# Substitutions in a minibinder against a C_GCAxxG_C_C family protein

Target, a C_GCAxxG_C_C family protein from Nitrospirota: MSVNRVDDVLSLFKKGFNCAQSLLAVYGNELGIEYGTALKLASTFGGGIARKGDTCGAVTGALMVIGLKFGTADVKNKASSARTYELSREFIKRFQARNSSTICRDLLGFDISLKDKLEAEESKKIFTQCPAYVKDAADILEEIL

Starting binder, 73 residues: MSAAERRAALIAEAKALLAELYAARIEKGYMSLDPGRRRESMERRERNIDEMDEKDLRPLRDKLRARIALVRQ

Co-folded model of the target and the binder:
Amino acid sequence: MSVNRVDDVLSLFKKGFNCAQSLLAVYGNELGIEYGTALKLASTFGGGIARKGDTCGAVTGALMVIGLKFGTADVKNKASSARTYELSREFIKRFQARNSSTICRDLLGFDISLKDKLEAEESKKIFTQCPAYVKDAADILEEIL
Amino acid sequence: MSAAERRAALIAEAKALLAELYAARIEKGYMSLDPGRRRESMERRERNIDEMDEKDLRPLRDKLRARIALVRQ
Repeated sequence: MSVNRVDDVLSLFKKGFNCAQSLLAVYGNELGIEYGTALKLASTFGGGIARKGDTCGAVTGALMVIGLKFGTADVKNKASSARTYELSREFIKRFQARNSSTICRDLLGFDISLKDKLEAEESKKIFTQCPAYVKDAADILEEIL
Repeated sequence: MSAAERRAALIAEAKALLAELYAARIEKGYMSLDPGRRRESMERRERNIDEMDEKDLRPLRDKLRARIALVRQ
């Protein structure tokens, strides 16, 4: 059994799952979400939210994990809600400190909405950058969770 | 050197490396953003850098160098 969730996240990413799927499936499963459900739920956040190049899937995936662990389903539980937002802002701060941005197109230097116009070799080169961002997000989750 | 002077120097270095990263992406054909979007992207990251503390700027500098190397390989 792997004792390193960060390695498990990177393994899922190498299999072709997007950044958000990889994070939510690994961390979410330990938090009680069924594995296949986590993959489906996170699927639309790839490519910077539905391939629009906006907020990186590594960030949105990690925020879903934080919400799952610390969030509340009780609108009256203001203390839990406040802590969940505080931890979420702390995650974003740490990710920005490592990467100066949370935006997919900033991080890659590429508008991912144009991905379908790329040759396969060009696509590989651009996306060799993604594992580092996924690792950063997983590392920060290990510090926060 | 004062803490303020050290921080200012680190900010300037980080911005120079960010510019080098974007230039490397252009040189290698990895920059698909049009000039306006490229400028917006750079300015957003520069504003984030301006607000960072010295303890965060040092690791960022190292990561920018690694990103540049990755683009150039």

The site spans target helices and loops around Lys93–Asp111 and Lys125–Asp136, mixing charged side chains, exposed backbone and nonpolar surface. All structures and effects on binding are computed by a prediction model, not measured. Substitutions are made in the binder, and the starting design is the current lead until a candidate surpasses it.

## 1. Ser41→Gln + Lys63→Tyr

Ser41 hydrogen-bonds to target Asp106, while Lys63 lies against target Arg98 and forms a salt bridge with Asp136. By the model's reckoning, this candidate is a far weaker binder than the current lead. Its placement is uncertain, but crowding at 41 or lost charge at 63 could contribute.

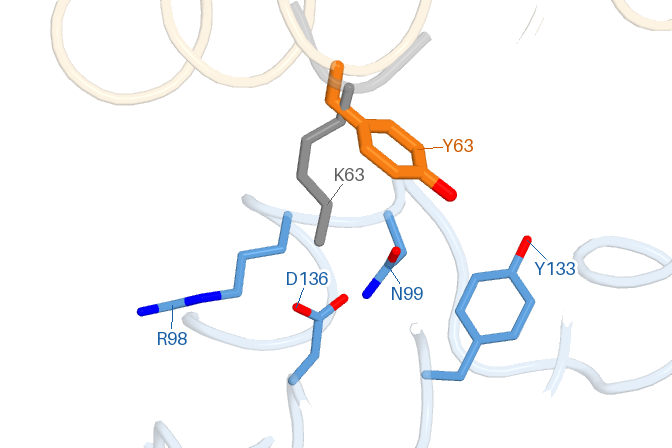
Lys63→Tyr overlaid on the earlier pose, with the old side chain gray, the new one orange, and target Arg98, Asn99, Tyr133 and Asp136 blue. These views use one predicted model apiece and draw its polar contacts as dashes; a bond that most other predictions lack is treated as absent in the text.

## 2. Asn48→Asp + Arg67→Pro

Asn48 hydrogen-bonds to the backbone of target Ser100, and Arg67 bonds with target Asn99, Tyr133 and Asp136. The substitutions greatly reduce predicted affinity. No reliable pose emerges; proline may distort the binder's third helix, and aspartate cannot replace asparagine as a hydrogen-bond donor.

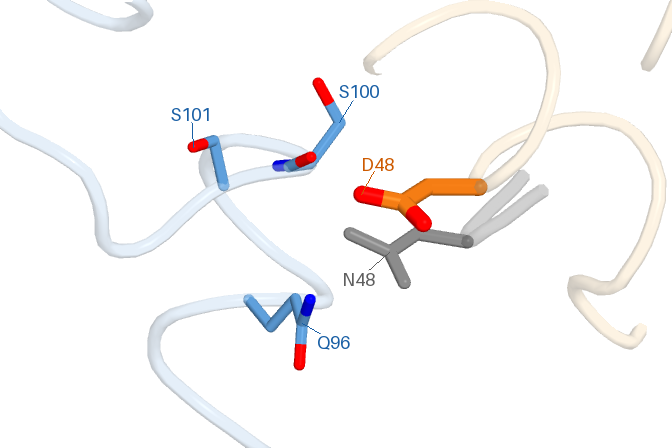
Asn48→Asp with target Gln96, Ser100 and Ser101.

## 3. Ser32→Tyr + Ser41→His

Loop residue Ser32 hydrogen-bonds to the target backbone at Gly109 and Asp111, and Ser41 to target Asp106. Against the current lead, the candidate is predicted to bind far more weakly. Its contacts are unresolved, but rings may not fit where these small serines sit.

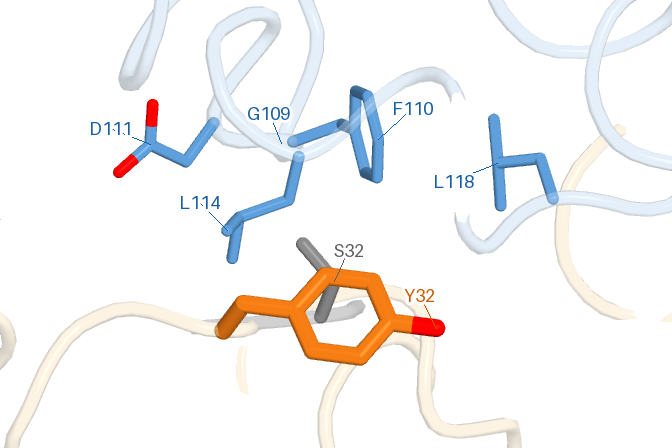
Ser32→Tyr with target Gly109, Phe110 and Asp111.

## 4. Leu33→Tyr + Lys63→Gly

Leu33 rests on the target's Gly109–Asp111 loop, and Lys63 pairs with target Asp136. The model reports impaired binding and cannot place the candidate reliably. Tyrosine may fit the loop poorly, while glycine removes a charge and may loosen the third helix.

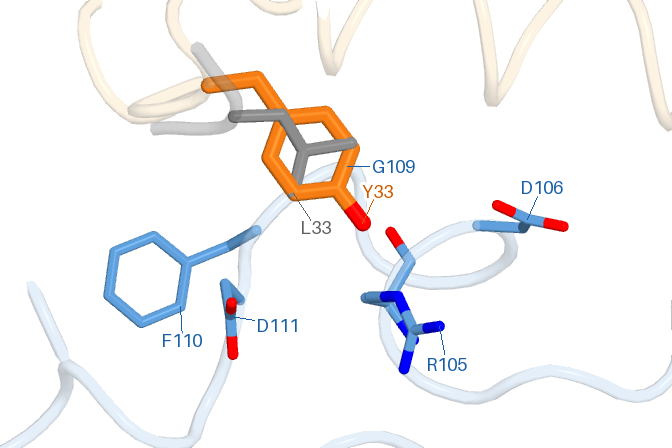
Leu33→Tyr with target Arg105, Gly109, Phe110 and Asp111.

## 5. Arg67→Leu

Arg67 hydrogen-bonds to target Asn99 and Tyr133 and pairs with Asp136. With leucine, the complex is expected to form about as readily, so the current lead stays. Leu67 packs against target Tyr133 and binder Asn48 gains a bond to target Gln96, perhaps offsetting the lost polar contacts.

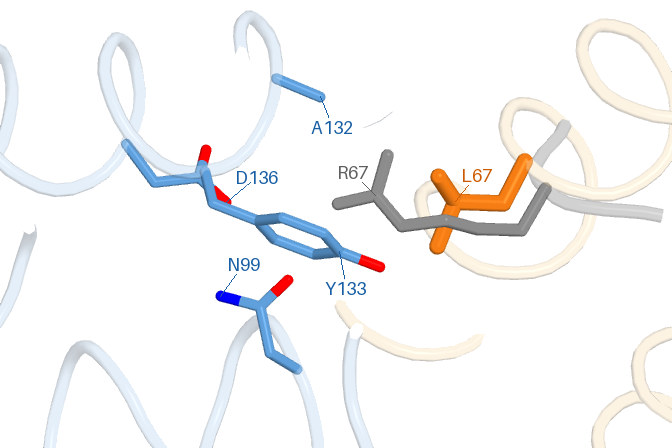
Arg67→Leu with target Asn99, Tyr133 and Asp136.

## 6. Tyr30→Asp + Ser41→Lys

Loop residue Tyr30 leans on target Lys125, and Ser41 bonds to target Asp106. Under these substitutions, predicted binding is far worse. No dependable pose results, although both new charges look complementary. Lost aromatic packing or added bulk at 41 may outweigh any attraction.

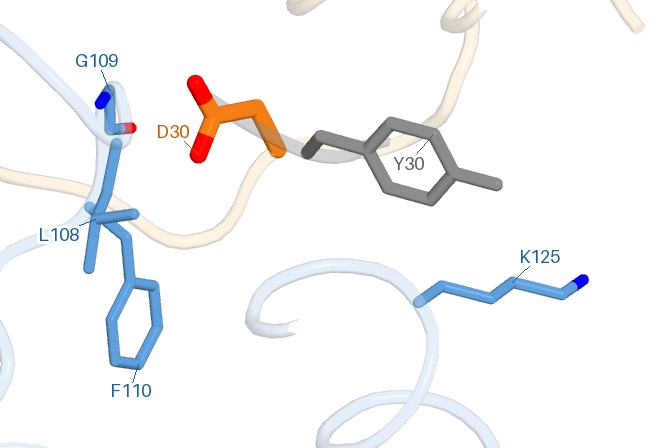
Tyr30→Asp overlaid on the earlier pose, with target Leu108, Gly109, Phe110 and Lys125.

## 7. Arg25→Trp

From the first helix, Arg25 hydrogen-bonds to target Gln129 and the backbone of Asp106 and Leu107. The model rates this candidate about as good as the current lead, which is retained. Trp25 covers target Leu107–Gly109 and bonds to the Leu108 backbone, but binder Ser32 and Leu33 each lose a loop contact, suggesting an even trade.

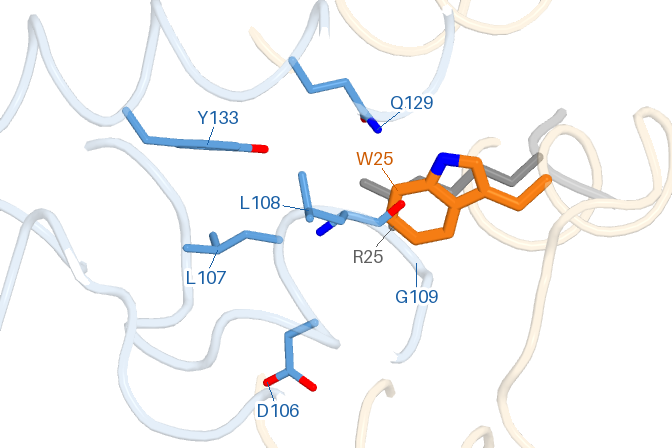
Arg25→Trp with target Asp106–Gly109 and Gln129.

## 8. Ile49→Val

Ile49, in the second helix, packs against target Ser100. The substitution is roughly neutral for predicted affinity and is not kept. Valine only grazes Ser100, while binder Tyr30 gains contact with target Ile126; the extra methyl group appears dispensable.

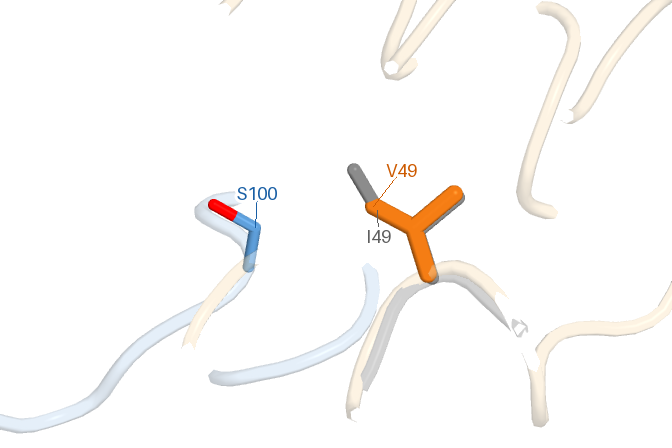
Ile49→Val with target Ser100.

## 9. Arg37→Glu

Arg37, in the second helix, pairs with target Asp111 but lies near the positive Arg105. Candidate and current lead are predicted to bind about equally, so nothing changes. Glu37 makes no lasting contact, and relief from repulsion may balance the lost salt bridge.

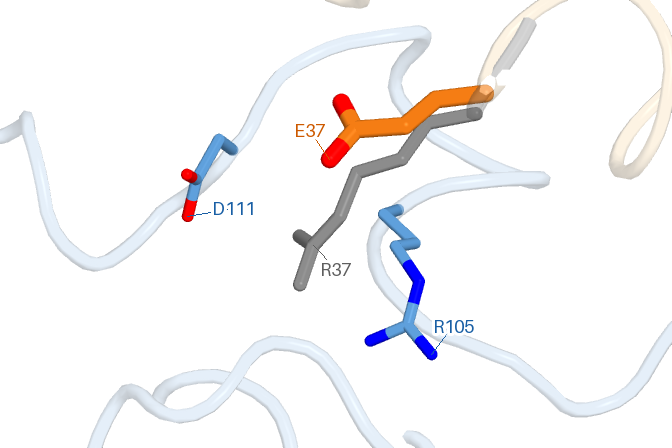
Arg37→Glu with target Arg105 and Asp111.

## 10. Arg45→Asn + Arg67→Val

Arg45 hydrogen-bonds to target Ser100 and the backbone of Asn99 and Asp106; Arg67 engages target Asn99, Tyr133 and Asp136. The model indicates impaired binding, with no trustworthy pose. Since position 67 tolerates leucine, losing Arg45's reach is a plausible cause, although valine also suits helices less well.

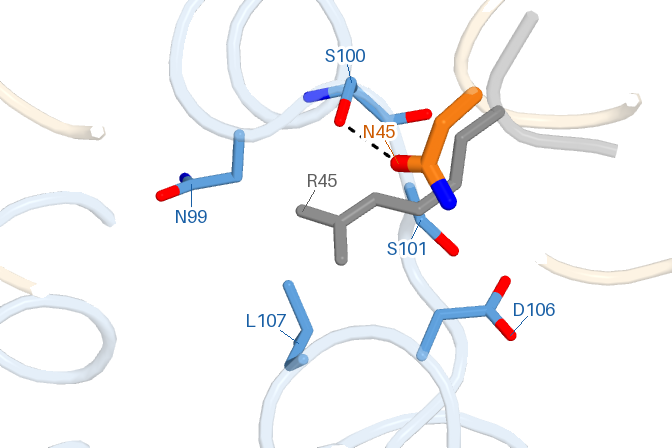
Arg45→Asn with target Asn99, Ser100 and Asp106.

## 11. Tyr22→Glu + Leu70→Gln

Tyr22 brushes target Asp106, and Leu70 rests against target Gln129. The complex is expected to form about as readily, and neither substitution is kept. Glu22 has no stable partner, while Gln70 bonds to the backbone of target Thr128, possibly replacing the lost packing.

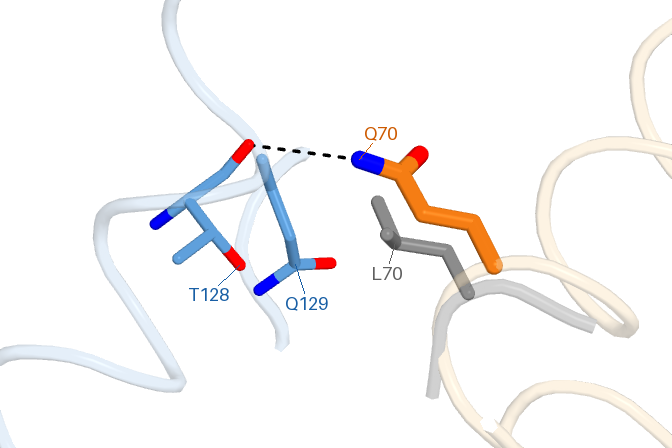
Leu70→Gln with target Thr128 and Gln129.

## 12. Arg44→Tyr

Arg44 packs against target Ile103 and forms a salt bridge with Asp106, close to Arg105. With tyrosine, modelled binding is worse. The new contacts are uncertain, but this single substitution suggests that pairing with Asp106 is worth the nearby repulsion.

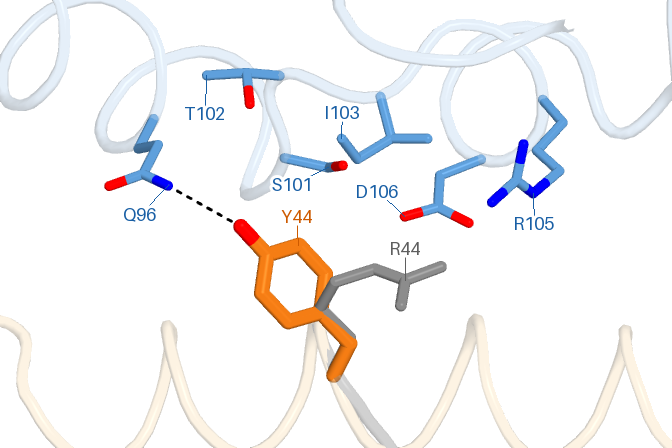
Arg44→Tyr with target Ile103, Arg105 and Asp106.

## 13. Arg37→Gln + Lys63→Arg

Arg37 pairs with target Asp111 near Arg105, and Lys63 with target Asp136. The model judges this candidate a stronger binder, and it becomes the current lead. Gln37 scarcely reaches Asp111, while Arg63 keeps the salt bridge and adds a bond to the backbone of target Arg98, despite their like charges. That bond, reduced repulsion at 37, or both may help.

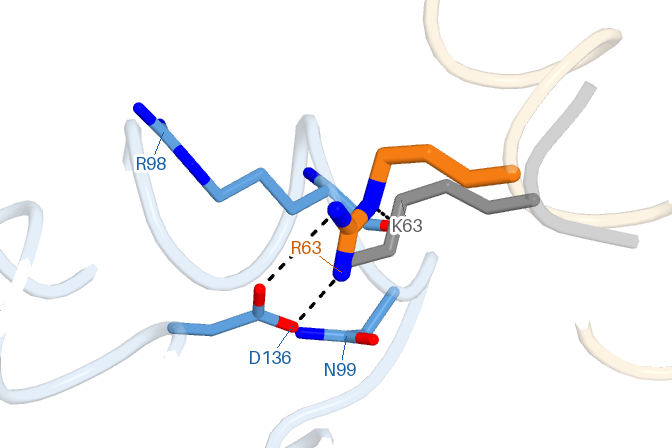
Lys63→Arg with target Arg98, Asn99 and Asp136.

## 14. Met52→Thr

Loop residue Met52 lies against target Ala97. The substitution enhances predicted affinity and is carried forward. Thr52 touches Ala97 only lightly here, so the contacts do not explain the gain.

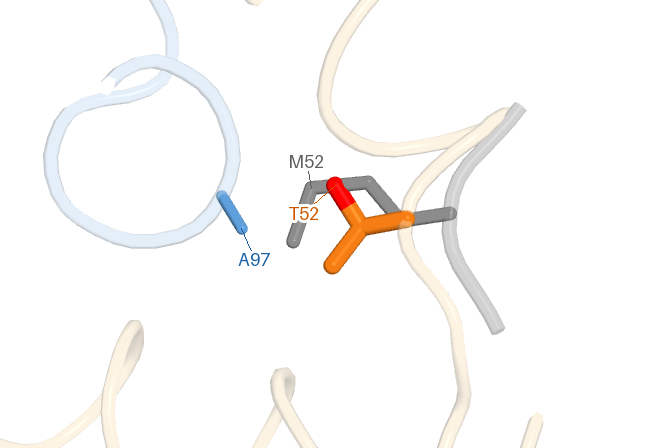
Met52→Thr with target Ala97.

## 15. Ala4→Arg + Glu51→Gln

Neither Ala4, in the first helix, nor Glu51, in the second, holds a contact with the target. The candidate is predicted to bind much like the current lead and is set aside. The new residues also lack partners, which probably explains the result.

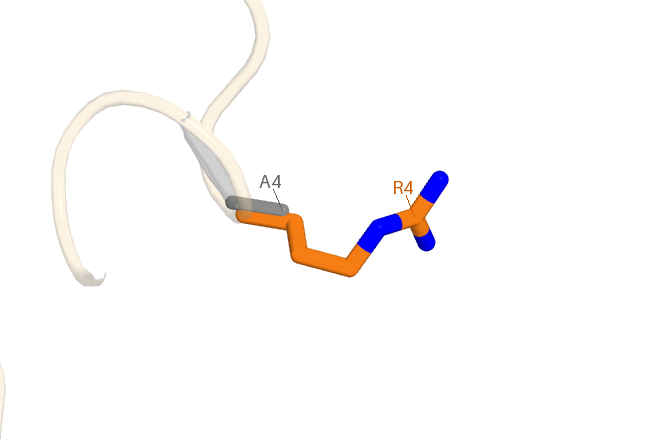
Ala4→Arg, with no target residue near enough to draw.

## 16. Tyr30→Trp + Arg67→Gln

Tyr30 packs against target Lys125, and Arg67 contacts target Asn99, Tyr133 and Asp136. The model reports improved binding, making this the current lead. Trp30 spreads over target Lys125, Ile126 and Gln129, and Gln67 hydrogen-bonds to Tyr133. Binder Asn48 and Arg63 gain bonds to target Gln96 and Asn99, respectively. Broader ring packing and rearranged hydrogen bonds could both contribute.

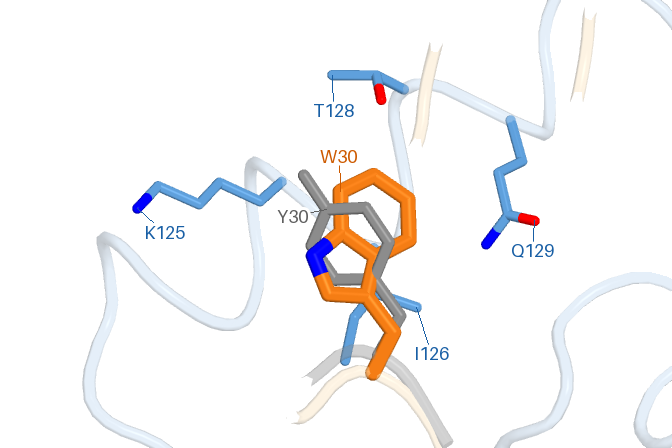
Tyr30→Trp with target Lys125, Ile126, Thr128 and Gln129.

## 17. Lys28→Asn + Gln67→Leu

Lys28, in the first helix, has no steady partner, while Gln67 bonds to target Tyr133. The complex is expected to form more readily, and both substitutions join the current lead. The Asn28 backbone hydrogen-bonds to target Lys125, and Leu67 packs against target Gln129. Removing a positive charge near Lys125 may also help, but the effects cannot be separated.

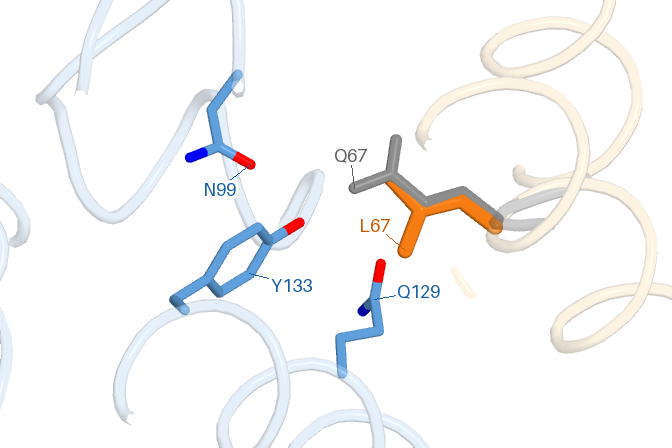
Gln67→Leu with target Asn99, Gln129 and Tyr133.

## 18. Asn28→Asp + Leu33→Ile

Asn28 bonds through its backbone to target Lys125, and Leu33 covers target Arg105 and Gly109–Asp111. Under these substitutions, predicted binding is worse. Asp28 forms a salt bridge with Lys125, but Ile33 retains only Arg105, and binder Ser32 loses its backbone bond to target Gly109. The loosened loop probably costs more than the charge pair returns.

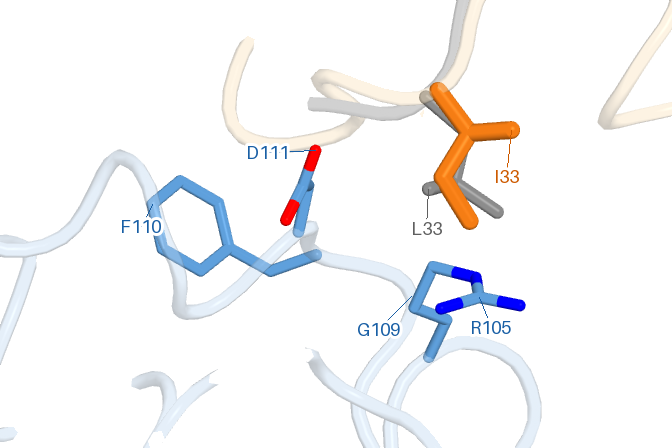
Leu33→Ile with target Arg105, Gly109, Phe110 and Asp111.

## The final design and the target's preferences

Candidate 17 is best overall, with a confidently modelled interface and far better predicted binding than the start. It carries Lys28→Asn + Tyr30→Trp + Arg37→Gln + Met52→Thr + Lys63→Arg + Arg67→Leu.

Final sequence: MSAAERRAALIAEAKALLAELYAARIENGWMSLDPGQRRESMERRERNIDETDEKDLRPLRDRLRALIALVRQ

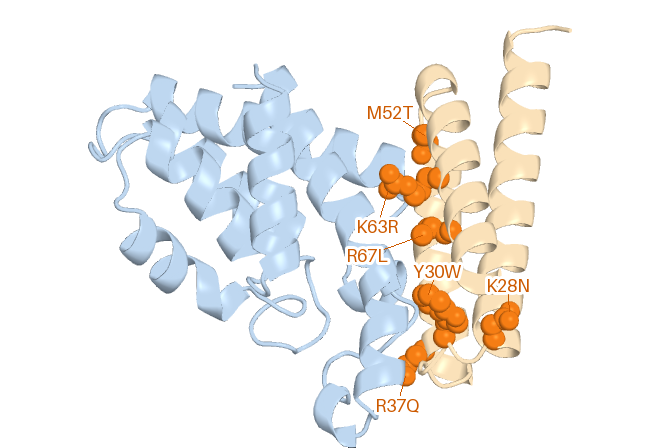
The final complex, with the target pale blue, the binder pale orange and side chains that differ from the start as orange spheres.

The predictions favor a polar core, with binder Ser41, Arg44 and Arg45 gathered around target Asp106, Asn48 beside target Ser100, and Arg63 paired with target Asp136. They also favor a close-fitting binder loop: a broad aromatic at 30 over target Lys125 and Ile126, with small Ser32 and nonpolar Leu33 along target Gly109–Asp111. Threonine is preferred to methionine at 52, whereas uncharged residues at 28, 37 and 67 accompany gains only in paired substitutions. Binder positions 25, 49 and 70 tolerate the alternatives tried.

The predictions argue against replacing Arg44 with tyrosine and, on evidence from pairs alone, against enlarging Ser32 or Ser41, reshaping Leu33, shortening Arg45, or placing proline or glycine in the third helix.